Substitutions in a nanobody designed against RimM

The target is ribosome maturation factor RimM from the Bacteroidota/Chlorobiota group: MSNPSPSGFMSIGHIDRAHGLQGEVKVIWELPDPSVIHNQENLVVFLKNNRGDLYPLRVLSIRTENKRNSVLFFVTFDQIANRSQAEAIQHHRLFIDTHLYDDWTHSAPEKNNNYDGFTAFDENGKLIGTIVPTDTPSVQPLVQVATTKGSLLIPLVEPYLVEINTTEQTIQFSNVDNLLDL

The starting nanobody, numbered sequentially along its chain like the target, is: EVQLVESGGGLVEAGGSLRLSCVASGLVSSIDEMAWFRQVPGQEREFVSHISLKTGSTYYADSVKGRFTISRDNAKNAMYLQMNELKPDDTAVYYCAAFIFRTDPGGGLDVDIFWGQGTQVTVSS

This is the structural model for those sequences.
Amino acid sequence: MSNPSPSGFMSIGHIDRAHGLQGEVKVIWELPDPSVIHNQENLVVFLKNNRGDLYPLRVLSIRTENKRNSVLFFVTFDQIANRSQAEAIQHHRLFIDTHLYDDWTHSAPEKNNNYDGFTAFDENGKLIGTIVPTDTPSVQPLVQVATTKGSLLIPLVEPYLVEINTTEQTIQFSNVDNLLDL
Amino acid sequence: EVQLVESGGGLVEAGGSLRLSCVASGLVSSIDEMAWFRQVPGQEREFVSHISLKTGSTYYADSVKGRFTISRDNAKNAMYLQMNELKPDDTAVYYCAAFIFRTDPGGGLDVDIFWGQGTQVTVSS
């Protein structure tokens, strides 16, 4: 049983553990569509200290790794600069304002994930191509990638999606060989 | 220790503006973050806005974005909330909060939070 959310706040996930020496943490998001997190510039989340008081942390970066049955996120925060500080927040829940949570869960896929111009790579780091606009509506999250052999539509879901890096403007995919044979 | 005193609340007509002030005293140089929250009696306390005193970065709840502006005057140890285009739904007691992030003896993180007493804002329709 998770701890109850503070009044006016909703839990969106929790910190698994510190990762590395520079203050990064593994985060398990508990959202219907975790991709909304990548669209949030200047995101602030709230945690509880050991006395139960809410305090804010600004998200500085988010990256992902493909794990077995899930995608794990690695996150840095503005007040967490080293491993000891990251360890201090292990197992803590992350909260956001209820109004923002409602917007995230009720703003059905406005699809504000505009990745036009991003560079696509495969799991080996090989360049696939550049993401370009698509004029075809789809019920599935997709991107169009301009490759040397033509345009390719790649789903933004497992097993294809490995990582979206908005800072570097790249997307890493896997299992795209089947798509390239088309 | 930090003490916070809010002021600037009052009665205003819908569409009007108010400017809230929060003056800090005590260990003011140790404050890392400041924020505004609000509460309607019988309802949950709601986040309004936050400012990082290290970077100057600001953050706003969606319900106030574009209408409210948080700012700071370091010379006066004051934080302000400029509230424009006020709506009846903005009626609440507004609280100032200050956050001090400390490294505890084991190298971990601890956070102290200080609250003001609140100032009433009432927006008539």
């Amino acid at each position: 049983m998770s701890n109850p959310s503070p009044s006016g706040f909703m839990s969106i996930g929790h910190i698994d553990r510190a990762h590395g020496l520079q203050g990064e943490v593994k985060v398990i998001w508990e959202l219907p569509d975790p991709s909304v997190i990548h669209n949030q510039e200047n995101l602030v989340v709230f945690l509880k200290n050991n006395r139960g008081d809410l305090y804010p942390l600004r998200v500085l970066s988010i990256r992902t790794e493909n794990k077995r049955n899930s995608v794990l996120f690695f996150v840095t925060f503005d007040q967490i600069a080293n491993r000891s500080q990251a360890e201090a927040i292990q197992h803590h829940r992350l909260f956001i304002d209820t109004h923002l949570y409602d917007d995230w869960t009720h703003s059905a896929p406005e699809k504000n994930n505009n990745y036009d111009g991003f560079t696509a790579f495969d799991e080996n780091g090989k360049l696939i191509g550049t993401i370009v606009p698509t004029d075809t509506p789809s019920v599935q999250p997709l991107v169009q990638v301009a490759t040397t052999k033509g345009s390719l539509l790649i789903p933004l879901v497992e097993p294809y999606l490995v990582e979206i890096n908005t800072t570097e403007q790249t997307i890493q995919f896997s299992n795209v060989d089947n798509l390239l044979d088309l | 220790e930090v003490q916070l005193v809010e002021s600037g609340g009052g009665l205003v007509e819908a569409g009007g503006s108010l400017r809230l002030s929060c003056v800090a005293s005590g260990l003011v140089s140790s404050i890392d973050e400041m924020a505004w929250f609000r509460q309607v009696p019988g309802q949950e306390r709601e986040f309004v806005s936050h400012i990082s005193l290290k970077t100057g970065s600001t953050y706003y709840a969606d319900s106030v974005k574009g209408r409210f502006t948080i700012s700071r005057d370091n010379a006066k140890n004051a934080m302000y909330l400029q509230m424009n285009e006020l709506k009846p739904d903005d009626t609440a007691v507004y609280y100032c909060a200050a956050f001090i992030f400390r490294t505890d003896p084991g190298g971990g993180l601890d956070v102290d939070i200080f609250w003001g007493q609140g100032t009433q804002v009432t927006v008539s329709s």

All structures and binding outcomes here are computational predictions, and none has been measured.

The first step combines Glu33Ile in the binder's CDR1 with Phe101Leu and Ile113Thr in CDR3, and the predicted effect is strongly negative. In the starting design, Glu33 sits near the like charge of target Asp78, Phe101 rests against target Tyr55, Leu57 and Gln79, and Ile113 lies on target Asp53 and Tyr55. The variant cannot be placed reliably on the target. Shrinking the hydrophobic side chains beside Tyr55 may be responsible, but the substitutions cannot be judged separately.

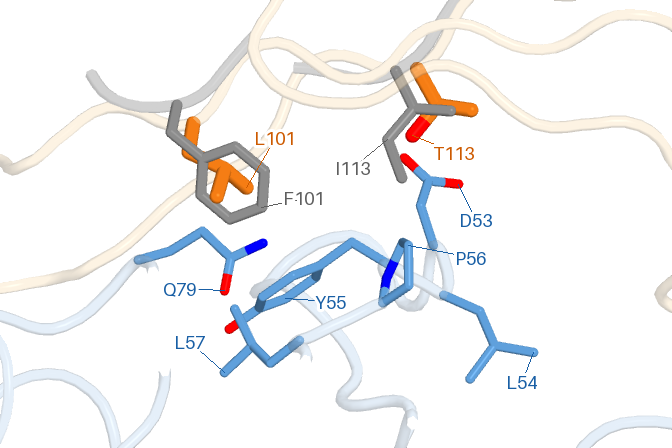
Phe101Leu and Ile113Thr near target Asp53, Tyr55, Leu57 and Gln79, with old side chains in gray, new ones in orange and target residues in blue. Throughout, dashed lines are the polar contacts of just the one model drawn; the text follows the consensus of the predictions, so the two can differ.

Lys54Tyr, in CDR2, also has a large negative predicted effect. Lys54 has no consistent contact with the target, yet the tyrosine variant has no dependable bound model. The contacts do not explain this, and the starting design remains the incumbent.

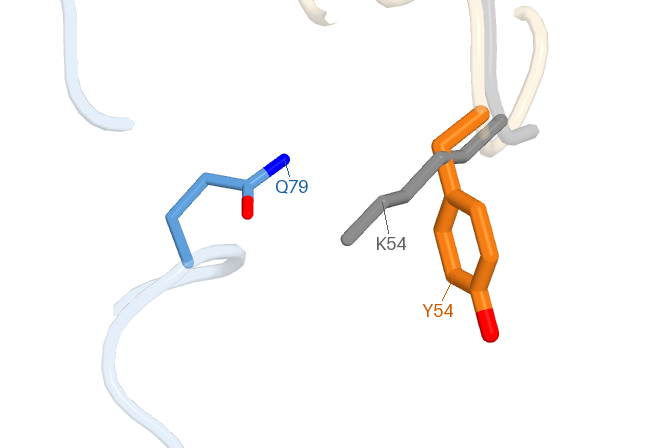
Lys54Tyr near target Gln79.

With Glu33Gln the predicted effect is positive, and the variant becomes the incumbent. The neutral amide only grazes target Pro56, Asp78 and Gln79, while binder Ser57 gains contact with target Arg58. A plausible reading is that glutamine relieves the repulsion from Asp78 while keeping a polar group of similar size.

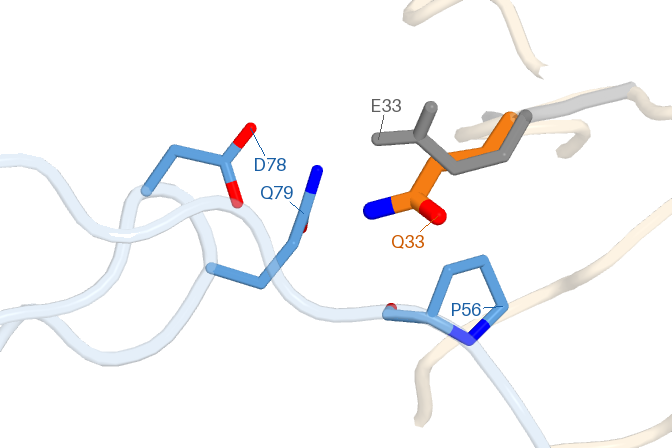
Glu33Gln beside target Pro56, Asp78 and Gln79.

Next door in CDR1, Asp32Met has a negative predicted effect and is dropped. Both side chains lie against target Gln79, and binder Gln33 even gains packing and a backbone hydrogen bond with target Pro56. The contacts give no clear reason for the decline.

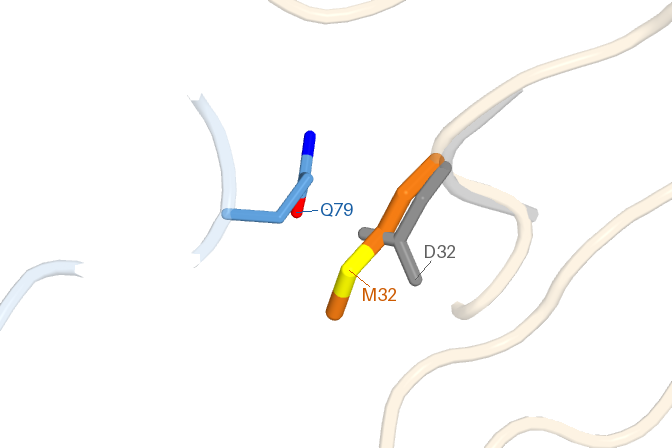
Asp32Met beside target Gln79.

The predicted effect of Phe101Ile is negative too. Isoleucine keeps the contact with target Gln79 but loses Tyr55 and Leu57, suggesting that a shorter, branched side chain cannot span the surface the ring covers. Binder Gln33 again engages target Pro56, and binder Asp110 hydrogen-bonds to the backbone of target Asn50, but these gains do not compensate.

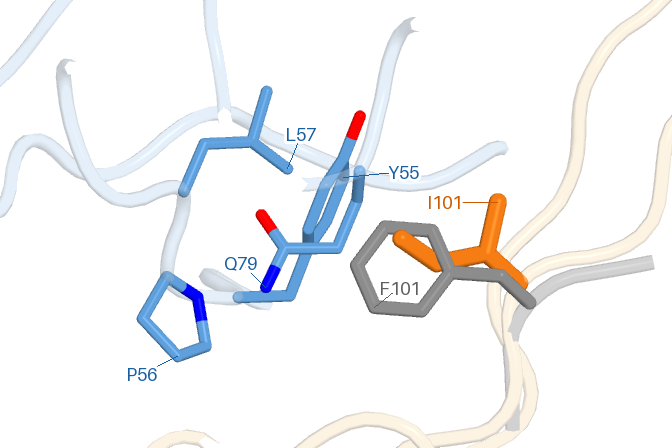
Phe101Ile among target Tyr55, Pro56, Leu57 and Gln79.

Ile113Leu likewise yields a negative predicted effect, so the Gln33 design stays the incumbent. Either isomer rests on target Asp53, but with leucine the binder's framework residue Phe47 loses contact with target Phe9. Moving the branch point away from the backbone may subtly change how the binder sits.

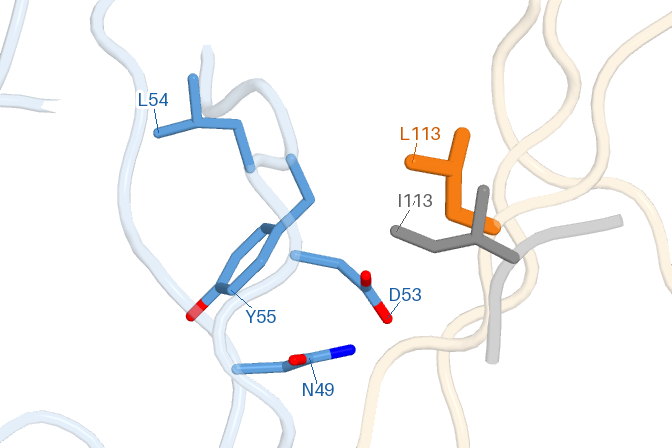
Ile113Leu near target Asn49, Asp53 and Tyr55.

The next step makes Gln33Glu, Gly107Ser and Ile113Val together. Its predicted effect is positive, and all three substitutions pass into the new incumbent. The restored Glu33 is again close to target Asp78, but now hydrogen-bonds to Gln79. In CDR3, Ser107 brushes target Ser84 and Ala88, where glycine brushed only Ser84, and Val113 keeps the contact with target Asp53. Binder Leu109 also settles against target Gln85. No single substitution can take the credit, although valine notably preserves the beta-branching that leucine lacks.

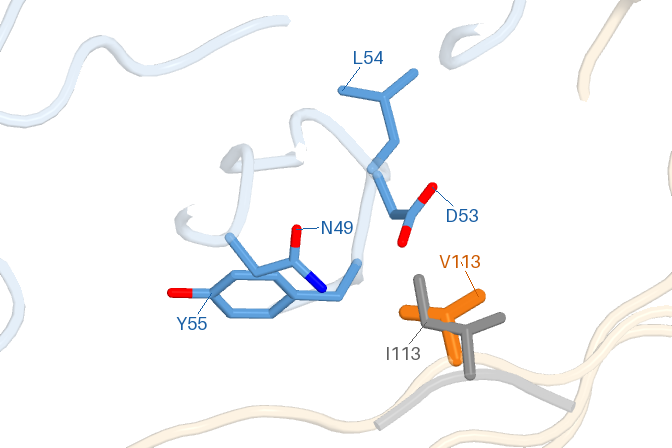
Ile113Val near target Asn49, Asp53 and Tyr55.

For Phe99Tyr, in CDR3, the predicted effect is neutral, and phenylalanine stays. Both rings lie on target Tyr55 and Pro56, so the hydroxyl appears to be tolerated without adding anything. New packing of binder Glu33 on target Gln79, and of binder Phe47 on target Asp97, brings no net benefit.

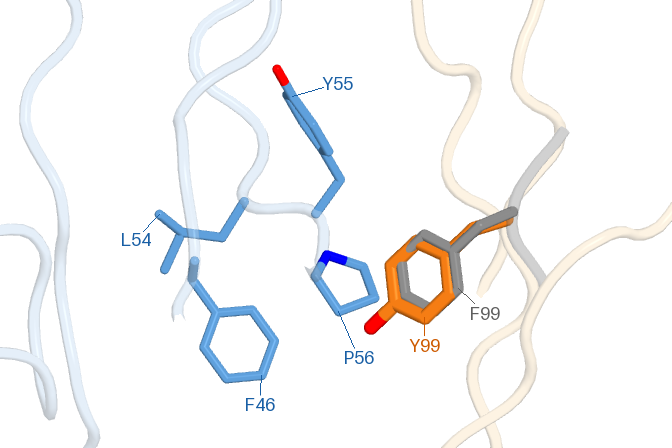
Phe99Tyr near target Phe46, Tyr55 and Pro56.

Asp110Trp produces a negative predicted effect and is not kept. Aspartate forms a salt bridge with target Arg51, whereas tryptophan only skims Asn50 and Arg51. Binder Val111 also loses its backbone hydrogen bond to Arg51, and binder Leu109 leaves target Gln85. Although Glu33 is no longer close to target Asp78, the loss of the charge pair and the loosening of CDR3 probably matter more.

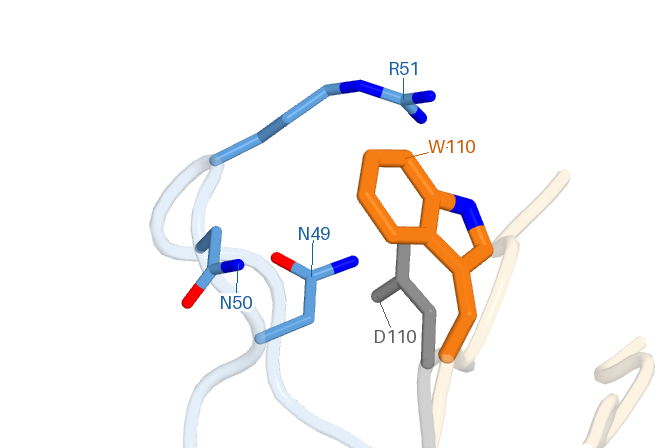
Asp110Trp beside target Asn49, Asn50 and Arg51.

In CDR2, Ser52Asn has a positive predicted effect and is carried forward in the incumbent. Serine hardly reaches target Asp78, while the longer asparagine hydrogen-bonds to it, its amide being a natural donor for a carboxylate. Binder Phe47 gains contact with target Asp97, and binder His50 with target Val44, so the benefit may include a closer fit beyond the new bond.

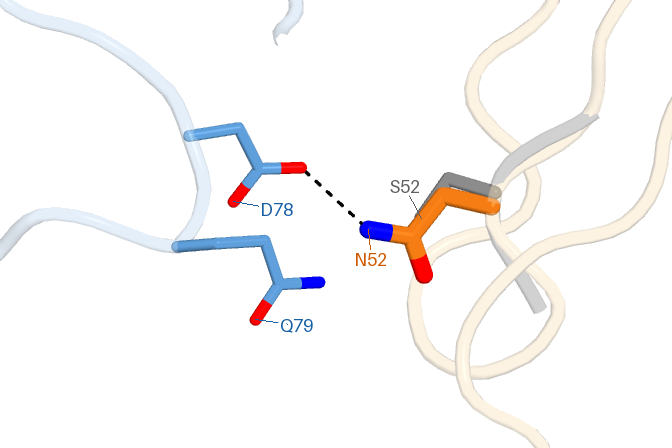
Ser52Asn beside target Asp78 and Gln79.

Glu33Gln returns on this incumbent, and this time the predicted effect is negative. Glutamine removes the like-charge pairing and hydrogen-bonds to target Asp78, but gives up glutamate's hydrogen bond to Gln79. With binder Asn52 already engaging Asp78, the link to Gln79 may be the more useful one. Position 33 evidently depends on context, since glutamine was favored when glutamate lacked that bond.

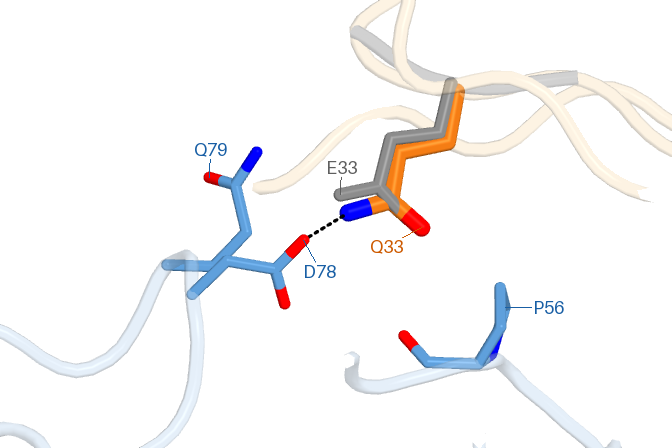
Glu33Gln beside target Pro56, Asp78 and Gln79.

A strongly negative predicted effect follows from Glu33Met. Methionine lies against target Pro56 and Gln79 but cannot reproduce the hydrogen bond, and binder His50 loses its own contact with Pro56. Because glutamine costs less, this site seems to prefer a polar group, and merely removing the charge is not enough. Glu33 is retained.

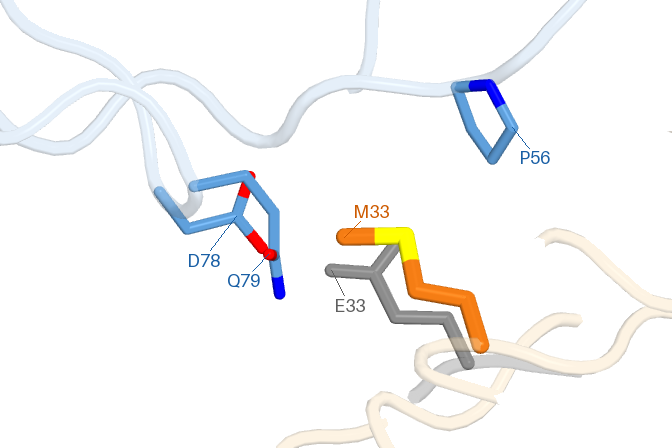
Glu33Met beside target Pro56, Asp78 and Gln79.

Phe101Thr has a large negative predicted effect. The ring's contacts with target Tyr55, Leu57 and Gln79 give way to a complex too uncertain to interpret. Threonine is smaller and more polar than isoleucine, and presumably covers even less of this patch.

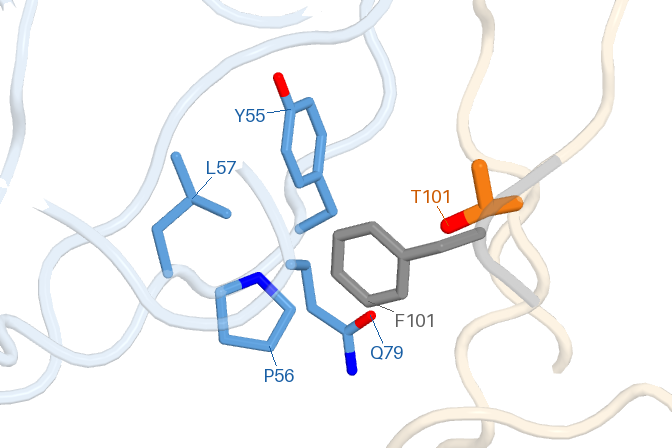
Phe101Thr, laid onto the earlier design's pose, near target Tyr55, Pro56, Leu57 and Gln79.

Another step joins Ser57Leu and Tyr59Pro in CDR2 with Asp110His in CDR3, and the predicted effect is sharply negative. Leu57 touches target Arg58 as serine does. Tyr59 covers target Asn42, Leu43 and Val44, whereas proline keeps Asn42, picks up Arg58 and abandons the hydrophobic pair. His110 loses the salt bridge to target Arg51 and only grazes Asn50. Binder His50 also leaves target Val44, and binder Val111 again loses its backbone bond to Arg51. These losses could outweigh the easing of repulsion between binder Arg102 and target Arg51, but the blame cannot be apportioned. The incumbent is unchanged.

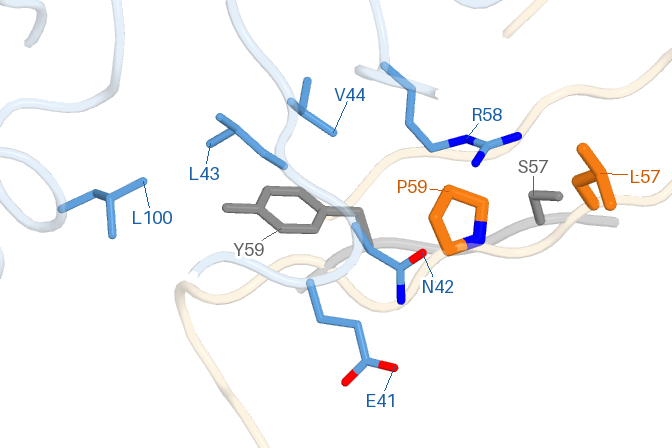
Tyr59Pro and Ser57Leu near target Asn42, Leu43, Val44 and Arg58.

With Phe101Glu, the predicted effect is again strongly negative, and no trustworthy bound arrangement emerges. A carboxylate is likely a poor replacement for a ring lying against target Tyr55 and Leu57, since it offers little nonpolar surface and is costly to shield from water.

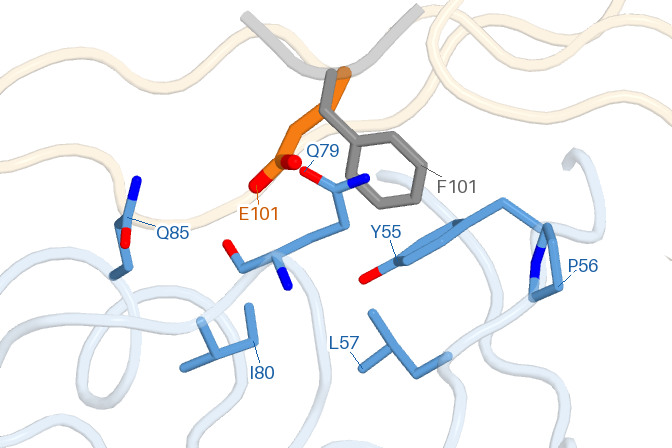
Phe101Glu, laid onto the earlier design's pose, near target Tyr55, Leu57, Gln79 and Ile80.

The best design is the incumbent from the Ser52Asn step, which differs from the start by Ser52Asn, Gly107Ser and Ile113Val. Its interface is modelled with confidence, and its predicted binding is far better than the starting design's. Its sequence is: EVQLVESGGGLVEAGGSLRLSCVASGLVSSIDEMAWFRQVPGQEREFVSHINLKTGSTYYADSVKGRFTISRDNAKNAMYLQMNELKPDDTAVYYCAAFIFRTDPGSGLDVDVFWGQGTQVTVSS

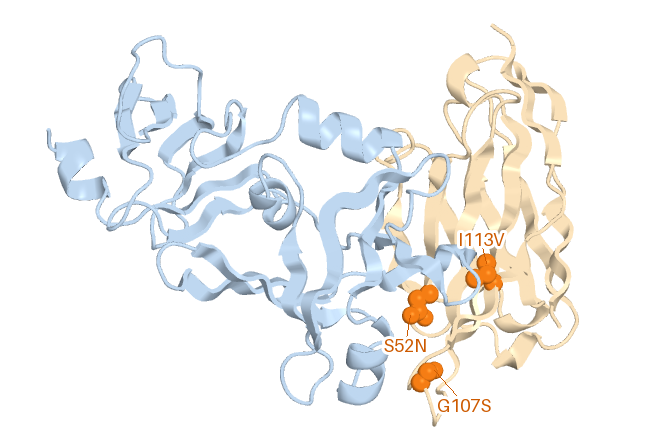
The whole final complex, with the target in pale blue, the binder in pale orange and the side chains that differ from the start as orange spheres.

The predictions favor a binder that covers the target's Tyr55, Pro56 and Leu57 with aromatic rings. Phenylalanine at binder position 101 outperforms every replacement tried, while position 99 accepts phenylalanine or tyrosine. At target Arg51 they favor an acidic Asp110, accompanied by the Asp112 salt bridge and the backbone hydrogen bonds of Val111. Target Asp78 and Gln79 suit polar partners, best supplied here by Asn52 and Glu33 together. Beside target Asp53, position 113 appears to prefer a beta-branched hydrophobic residue. Binder Tyr59 and His50 cover target Val44, and framework Phe37 and Phe47 cover target Phe46, although none of these is tested alone.

The predictions disfavor smaller or charged side chains at binder position 101, loss of the acid at 110, methionine at 32 or 33, leucine at 113 and tyrosine at 54. They also caution against removing a like-charge pairing without checking which hydrogen bonds go with it.